Scientist: The target is the vacuolar H+-transporting two-sector ATPase F subunit from Methanomicrobiales, possibly just one domain of it: MKVVLLGPQRMVMGFLLGGIHEGYVCEDTEESKKRLEECLVEPDIGIILISQSVADLIPDRVYAARTSPRMIPVVSVIPDEMRRPDTCGV

The starting nanobody, numbered sequentially along the chain, is: QVQLQESGGGLVQAGGSLRLSCAASGNIHHINAMGWYRQAPGKEREFVASIYDDGEIDYADSVKGRFTISRDNAKNTVYLQMNSLKPEDTAVYYCAVFQLDKDTPNKINRYWGQGTQVTVSS

The predicted pose of the binder on its target:
Amino acid sequence: MKVVLLGPQRMVMGFLLGGIHEGYVCEDTEESKKRLEECLVEPDIGIILISQSVADLIPDRVYAARTSPRMIPVVSVIPDEMRRPDTCGV
Amino acid sequence: QVQLQESGGGLVQAGGSLRLSCAASGNIHHINAMGWYRQAPGKEREFVASIYDDGEIDYADSVKGRFTISRDNAKNTVYLQMNSLKPEDTAVYYCAVFQLDKDTPNKINRYWGQGTQVTVSS
Repeated sequence: MKVVLLGPQRMVMGFLLGGIHEGYVCEDTEESKKRLEECLVEPDIGIILISQSVADLIPDRVYAARTSPRMIPVVSVIPDEMRRPDTCGV
Repeated sequence: QVQLQESGGGLVQAGGSLRLSCAASGNIHHINAMGWYRQAPGKEREFVASIYDDGEIDYADSVKGRFTISRDNAKNTVYLQMNSLKPEDTAVYYCAVFQLDKDTPNKINRYWGQGTQVTVSS
């Protein structure tokens, strides 16, 4: 069961170093919508982490995903500064 | 699919210098970032330095001013020049490479090298 992140490039790189399975760089609304929708239907994804900056691009889609009657995947919005100390070049 | 070959590690006296190299080969199309990480026995792997495709460079505070990262884009190789080495710098140094996946838009893949030992004697 995979944990994936949708976020800005440096955050994605930091979380990949922290051991998440997949990371997607999302910089505009259309990329963000498409990537979220594709992740929601992937059977091996259990957790979708979305940076606050990406969630702000697609608030309606994030809300719908988080309030879905489906139990999996879990969709969680996290702050853009959430990273391990000293694991990423910020 | 991507192979990383580190070299340049070894034993050196405190105050000495070493230069690490890491060459990426295989299925290379666009490298977003390259970096160096290190792990001492019993400790977590920690960031040392990174260089991005836009030319930005970051250093851990503990190595700033002593270590210099650089890259040769034609060879897909990243270097770490380590000067004024201290016993605390003793670790296995790992290269990391980040590139966009060829088939999945916007996905970043991370690759690790096997590591090269750096030992700094007092």

Colleague: All structures and outcomes here are model predictions, untested by experiment.

Scientist: The first step is E56→D in the nanobody's CDR2. Would it compromise the hold on the target?

Colleague: Unlikely; the predicted hold stays about the same. Aspartate is one carbon shorter than glutamate, yet still lies against the target's R10 and forms the salt bridge. The starting design remains our reference.

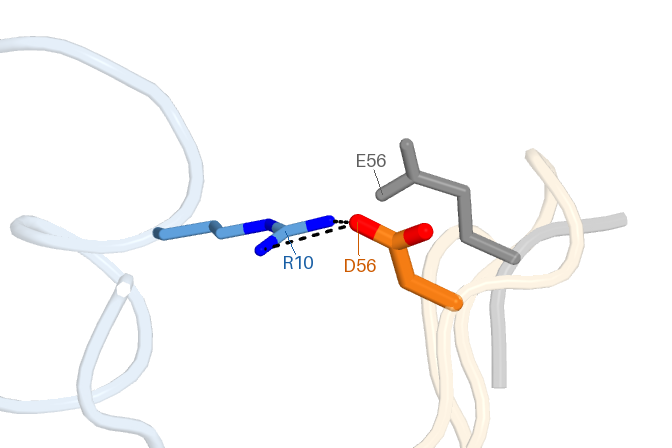
E56→D beside target R10, with the old side chain gray, the new one orange and target residues blue. Each close-up shows one of several predicted models, with close polar atoms joined by dashes; the text counts only contacts that most of the models share.

Scientist: Will the target be bound less tightly after A33→M in CDR1 and N106→I in CDR3?

Colleague: Yes, less tightly, by prediction. A33 sits against target M13, while N106 hydrogen-bonds to target E31 and the V25 backbone. The variant has no reliable placement. Methionine may crowd M13, and isoleucine's side chain cannot hydrogen-bond, but either mutation could be responsible.

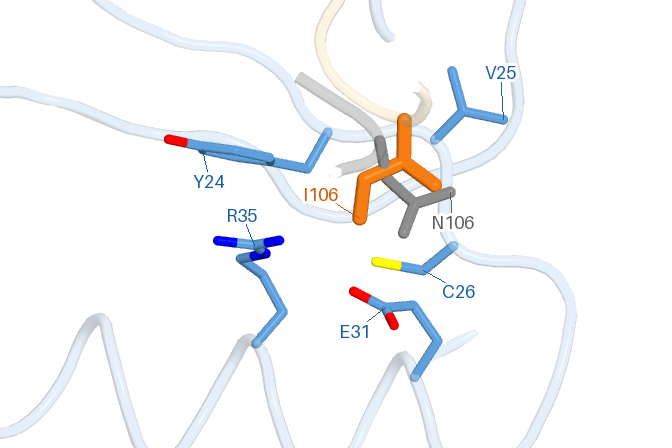
N106→I near target V25, E31 and R35.

Scientist: In what direction, if any, would N32→G with D58→H move binding?

Colleague: Sharply downward, the model says, and it cannot position the variant with confidence. Glycine removes the CDR1 side chain that touches and hydrogen-bonds to target Q9. D58, in CDR2, has no steady contact to lose, though that does not clear histidine of blame.

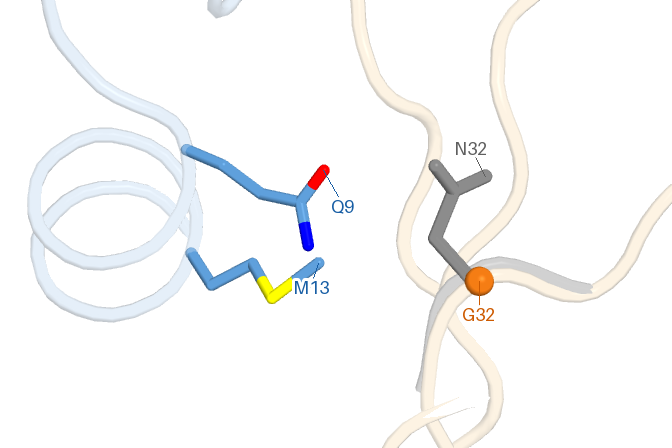
N32→G near target Q9 and M13, with the variant laid onto the reference pose.

Scientist: Would E56→W with D58→E weaken the hold?

Colleague: Yes, probably. The binding geometry becomes uncertain. Position 58 keeps its charge, but tryptophan at 56 cannot form the salt bridge to target R10, which makes it the likelier culprit.

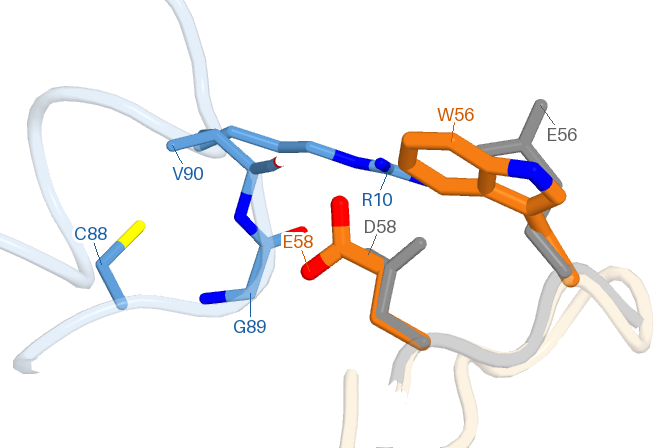
E56→W and D58→E with target R10, C88, G89 and V90, the variant laid onto the reference pose.

Scientist: Is the target bound less tightly with S50→D in CDR2 and R110→N in CDR3?

Colleague: No, about equally tightly in the model. Position 50 goes from no stable contact to a salt bridge with target R84. N110 keeps arginine's contact and backbone hydrogen bond with target L16, but no longer reaches L17. Gain and loss may cancel, and neither mutation is kept.

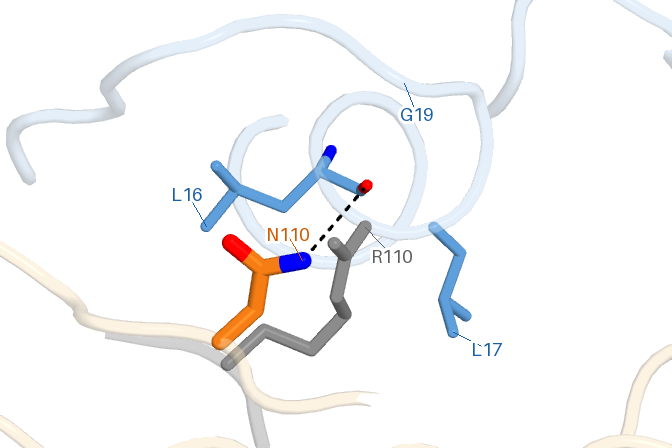
R110→N beside target L16, L17 and G19.

Scientist: Which way, if any, would E56→V with F98→W move binding?

Colleague: Downward, by prediction, with no dependable pose. Valine gives up the charge pairing with target R10. F98, in CDR3, rests on the target helix at M13 and L17, where tryptophan may be too bulky. The two effects cannot be separated.

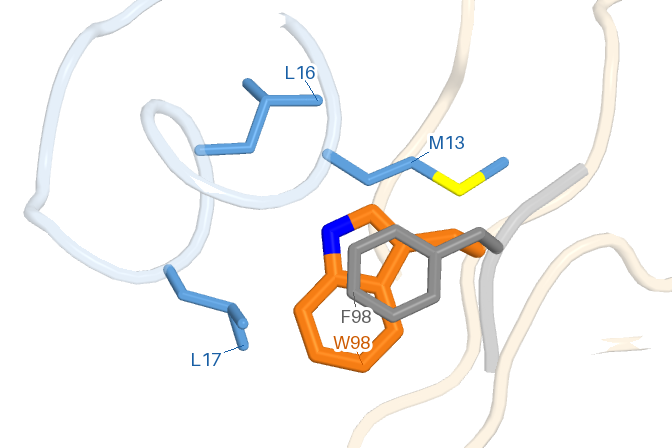
F98→W against target M13, L16 and L17.

Scientist: Would E56→D together with L100→F in CDR3 compromise the hold?

Colleague: Unlikely; it would probably tighten. D56 keeps the bridge to target R10, and F100 reaches target V25, whereas leucine had no steady partner. Framework E44 also gains contact and a hydrogen bond with target T87. Since E56→D alone was neutral, the larger hydrophobic ring probably supplies the gain. This variant becomes the reference.

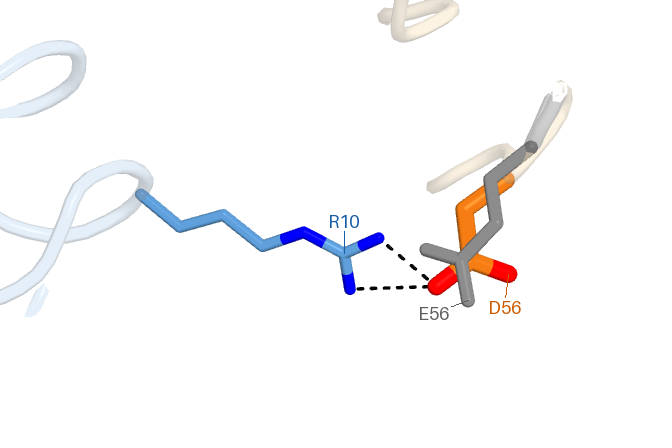
E56→D next to target R10.

Scientist: Will binding be less tight after N32→Y?

Colleague: Yes, it is predicted to loosen. Tyrosine still touches target Q9 and M13, but loses asparagine's hydrogen bond to Q9, and the binder's E44 loses its bond to target T87. Extra bulk apparently does not make up for those polar contacts.

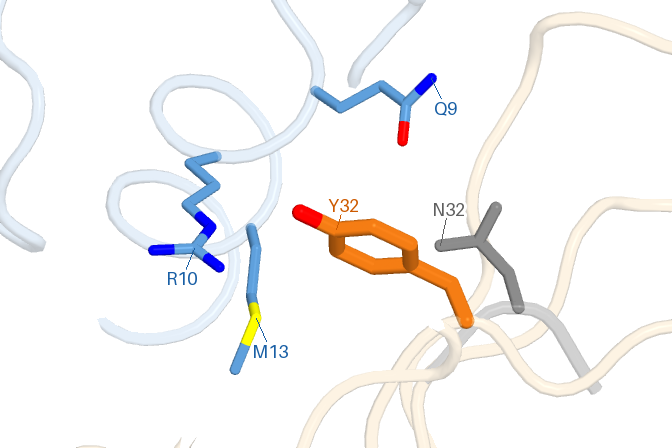
N32→Y beside target Q9, R10 and M13.

Scientist: Where would I108→T with R110→T, both in CDR3, take binding?

Colleague: Far downward in the prediction, and no convincing complex emerges. I108 nestles among target V12, L16 and V25 and pairs its backbone with G23. R110 lies over target L16 and L17. Threonine is small and polar for the first site and short for the second. Position 110 tolerated asparagine alongside S50→D, so I suspect 108 more.

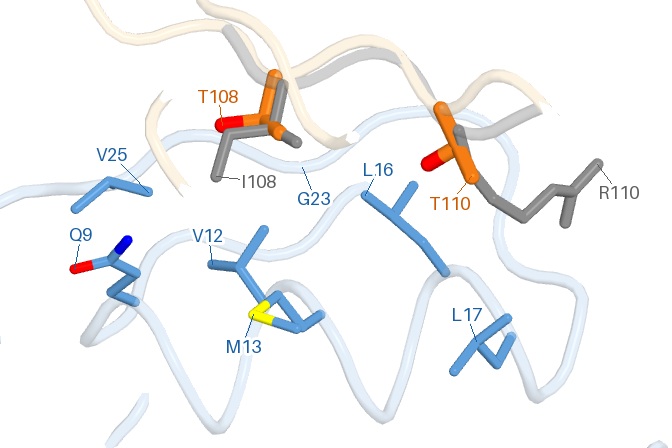
I108→T and R110→T among target residues including V12, L16, L17 and V25.

Scientist: Would Y52→L in CDR2 loosen the grip?

Colleague: Unlikely; the modelled grip tightens. Tyrosine touches target R10 and M13, leucine only R10. Elsewhere, the binder's S50 meets target L17, Y37 trades packing on L17 for a hydrogen bond to its backbone, and N106 bonds to target R35. The bonds to target Q9 and T87 disappear. The smaller side chain may let the nanobody settle differently, and this is now the reference.

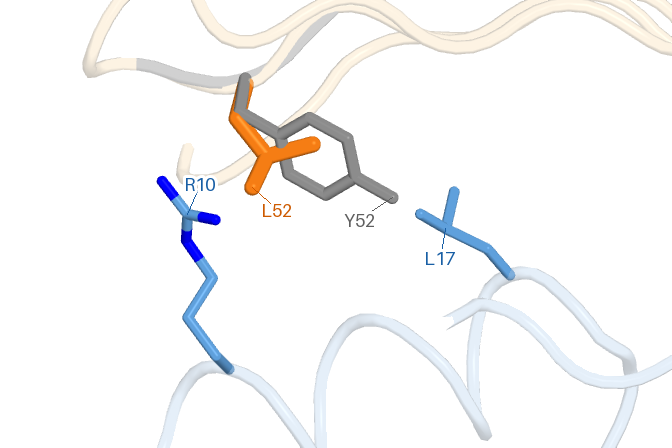
Y52→L near target R10 and L17, with the previous binder laid onto the variant's pose.

Scientist: Will the target be held less tightly after H29→D in CDR1 and N106→G?

Colleague: No, more tightly, according to the model. Neither residue at 29 has a steady contact. Glycine keeps the backbone pairing with target V25 but sheds asparagine's side-chain bonds, including those to E31 and R35. The binder's P105 now bonds to R35 through its backbone, while contacts from N32 to target M13 and from F47 and D58 to target R84 lapse. Glycine's flexibility might suit the loop, but the contacts don't settle the cause. Both mutations join the reference.

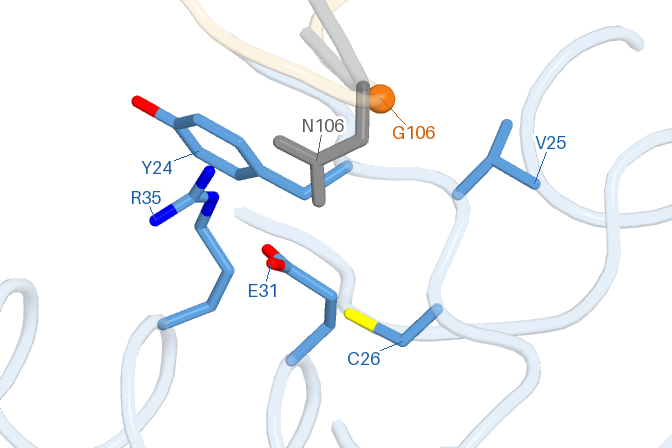
N106→G near target V25, E31 and R35.

Scientist: In what direction, if any, would I57→T in CDR2 move binding?

Colleague: Neither; predicted binding stays about level. Neither side chain engages the target consistently. Neighboring D58 regains a salt bridge with target R84, with no evident benefit, so the reference stands.

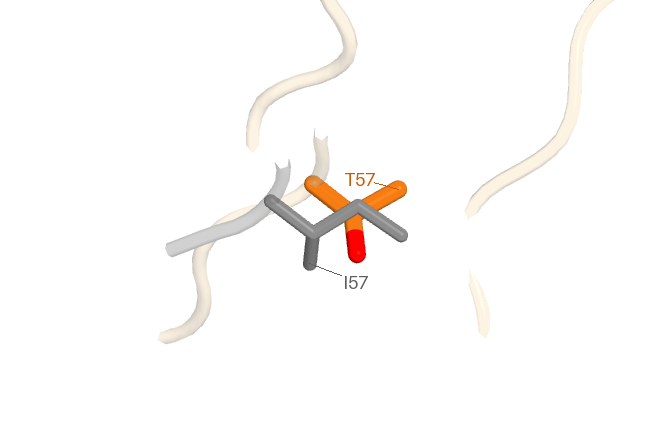
I57→T, with no target residue close enough to draw.

Scientist: Would D56→S with F98→N compromise the hold?

Colleague: Yes, likely severely, and the model finds no trustworthy arrangement. Serine removes the charge facing target R10, while asparagine replaces a ring covering target M13, L16 and L17 with a small polar group. Either loss could be costly.

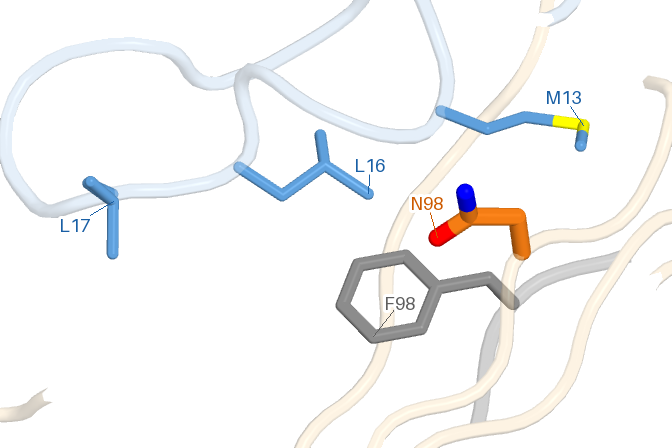
F98→N facing target M13, L16 and L17.

Scientist: Is binding less tight with L52→Y and F100→L, the starting residues at both positions?

Colleague: Yes, much less tight in the prediction. Y52 recovers target M13, and the binder's N32, F47 and D56 gain packing contacts. But L100 no longer reaches target V25, and S50 leaves target L17. This agrees with the earlier steps at both positions, and shows that more contacts need not mean a better fit.

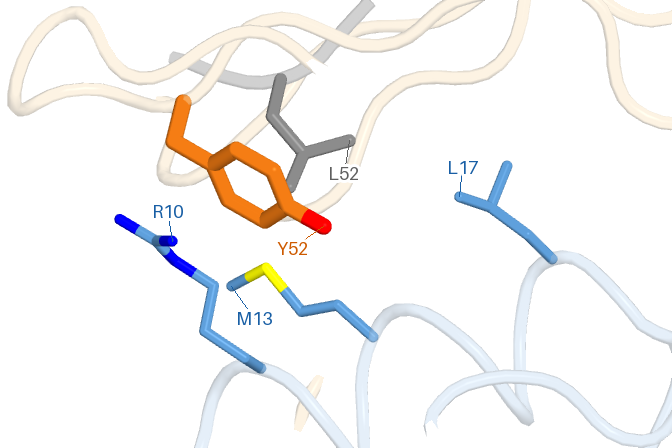
L52→Y beside target R10, M13 and L17.

Scientist: Which way would S50→T with D56→R shift binding, if at all?

Colleague: Steeply downward, as computed. Threonine touches target L17 just as serine does. R56, however, puts a positive charge close to target R10, turning a salt bridge into a likely repulsion. That is the more plausible cause.

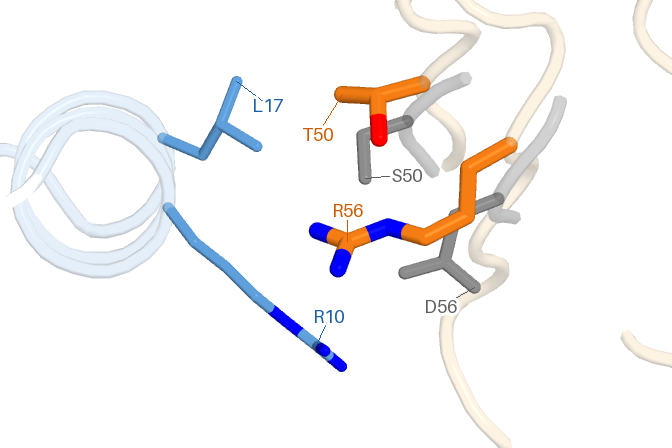
D56→R and S50→T with target R10 and L17.

Scientist: Would D56→R paired with R110→Y weaken the hold?

Colleague: Yes, probably by a lot, leaving the placement unresolved. Besides reversing the charge opposite target R10, it removes the arginine that now hydrogen-bonds to the backbone of target L16 and I20. With D56→R present, we learn little about tyrosine itself.

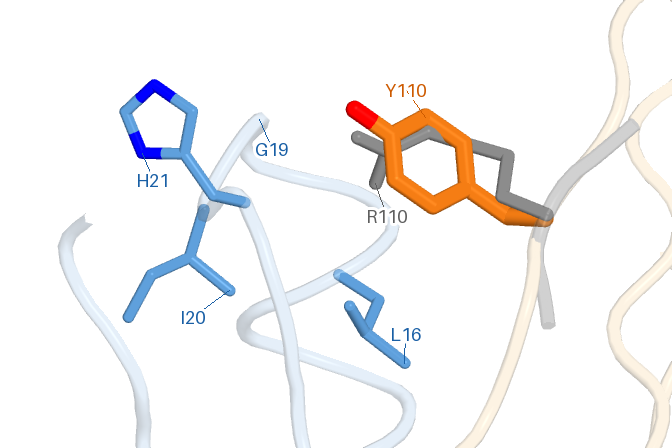
R110→Y near target L16, G19, I20 and H21.

Scientist: Will the target be bound less tightly after P105→N and G106→A in CDR3?

Colleague: Yes, far less tightly, the model predicts. The backbone bonds to target R35 and V25 both survive, and the binder's N32 and I108 even add contacts with target M13 and V12, so the contacts don't explain it. Proline's rigidity and glycine's freedom may together favor the bound loop shape.

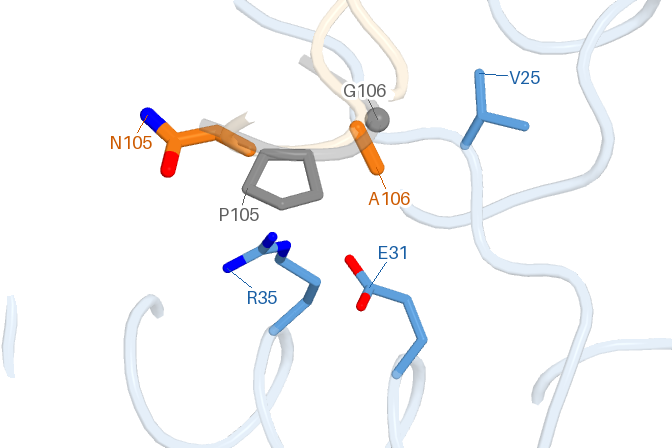
P105→N and G106→A beside target V25, E31 and R35.

Scientist: In what direction, if any, would R110→K move binding?

Colleague: Downward, by prediction. Lysine keeps the charge and the hydrogen bond to the target's I20 backbone, but loses the one to L16, even as the binder's F47 and D58 regain target R84. Arginine's branched tip can span both backbone sites. Asparagine kept the L16 bond in the earlier neutral step, so that bond may matter more than charge.

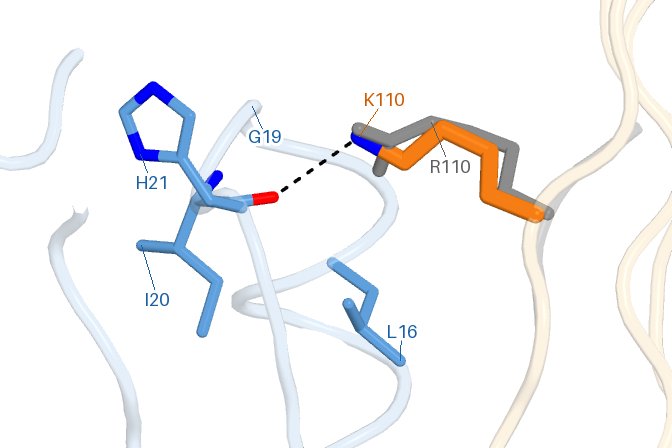
R110→K near target L16, G19, I20 and H21.

Scientist: Would I108→H compromise the hold?

Colleague: Yes, likely badly; the model cannot settle on a pose. In the reference, isoleucine fits between target M13, L16 and V25, with its backbone paired to G23. A flat, polar histidine probably suits that greasy site poorly, echoing the step with threonine there.

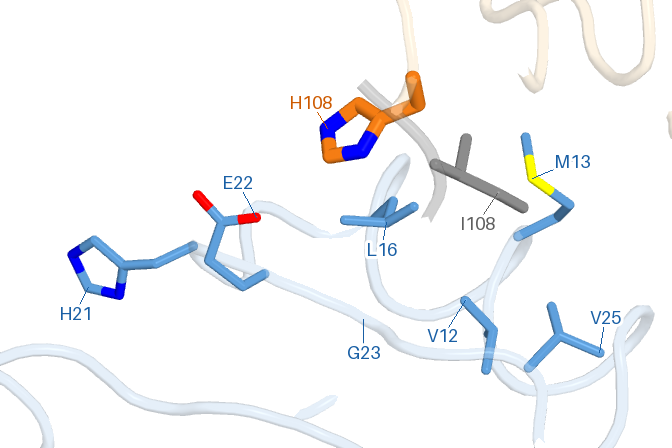
I108→H among target residues including M13, L16, G23 and V25.

Scientist: Which design comes out best overall?

Colleague: The one carrying H29→D, Y52→L, E56→D, L100→F and N106→G. It is predicted to bind far better than the start, with a confidently modelled interface: QVQLQESGGGLVQAGGSLRLSCAASGNIDHINAMGWYRQAPGKEREFVASILDDGDIDYADSVKGRFTISRDNAKNTVYLQMNSLKPEDTAVYYCAVFQFDKDTPGKINRYWGQGTQVTVSS

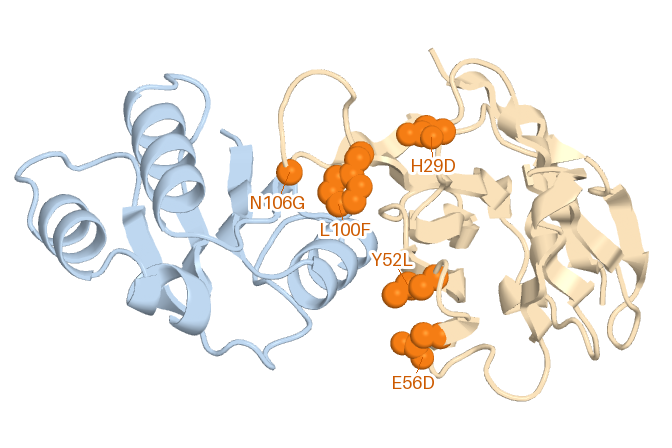
The final complex, with the target pale blue, the binder pale orange and side chains that differ from the start as orange spheres.

Scientist: So what does this target want from a binder?

Colleague: The predictions favor hydrophobic cover for its M13, L16, L17 and V25, supplied by the binder's F98, F100 and I108. They favor an acid at binder position 56 facing target R10, with leucine rather than tyrosine at 52. In CDR3, they favor backbone pairing from G106 and I108 to the target's V25 and G23 strand, proline beside that glycine, and arginine over lysine at 110 for bonding to the L16 and I20 backbone.

They argue against polar residues at 108 and tyrosine at 32. Losing or reversing the charge at 56, replacing F98 and altering the P105–G106 pair also look risky, although those mutations only appear in combinations.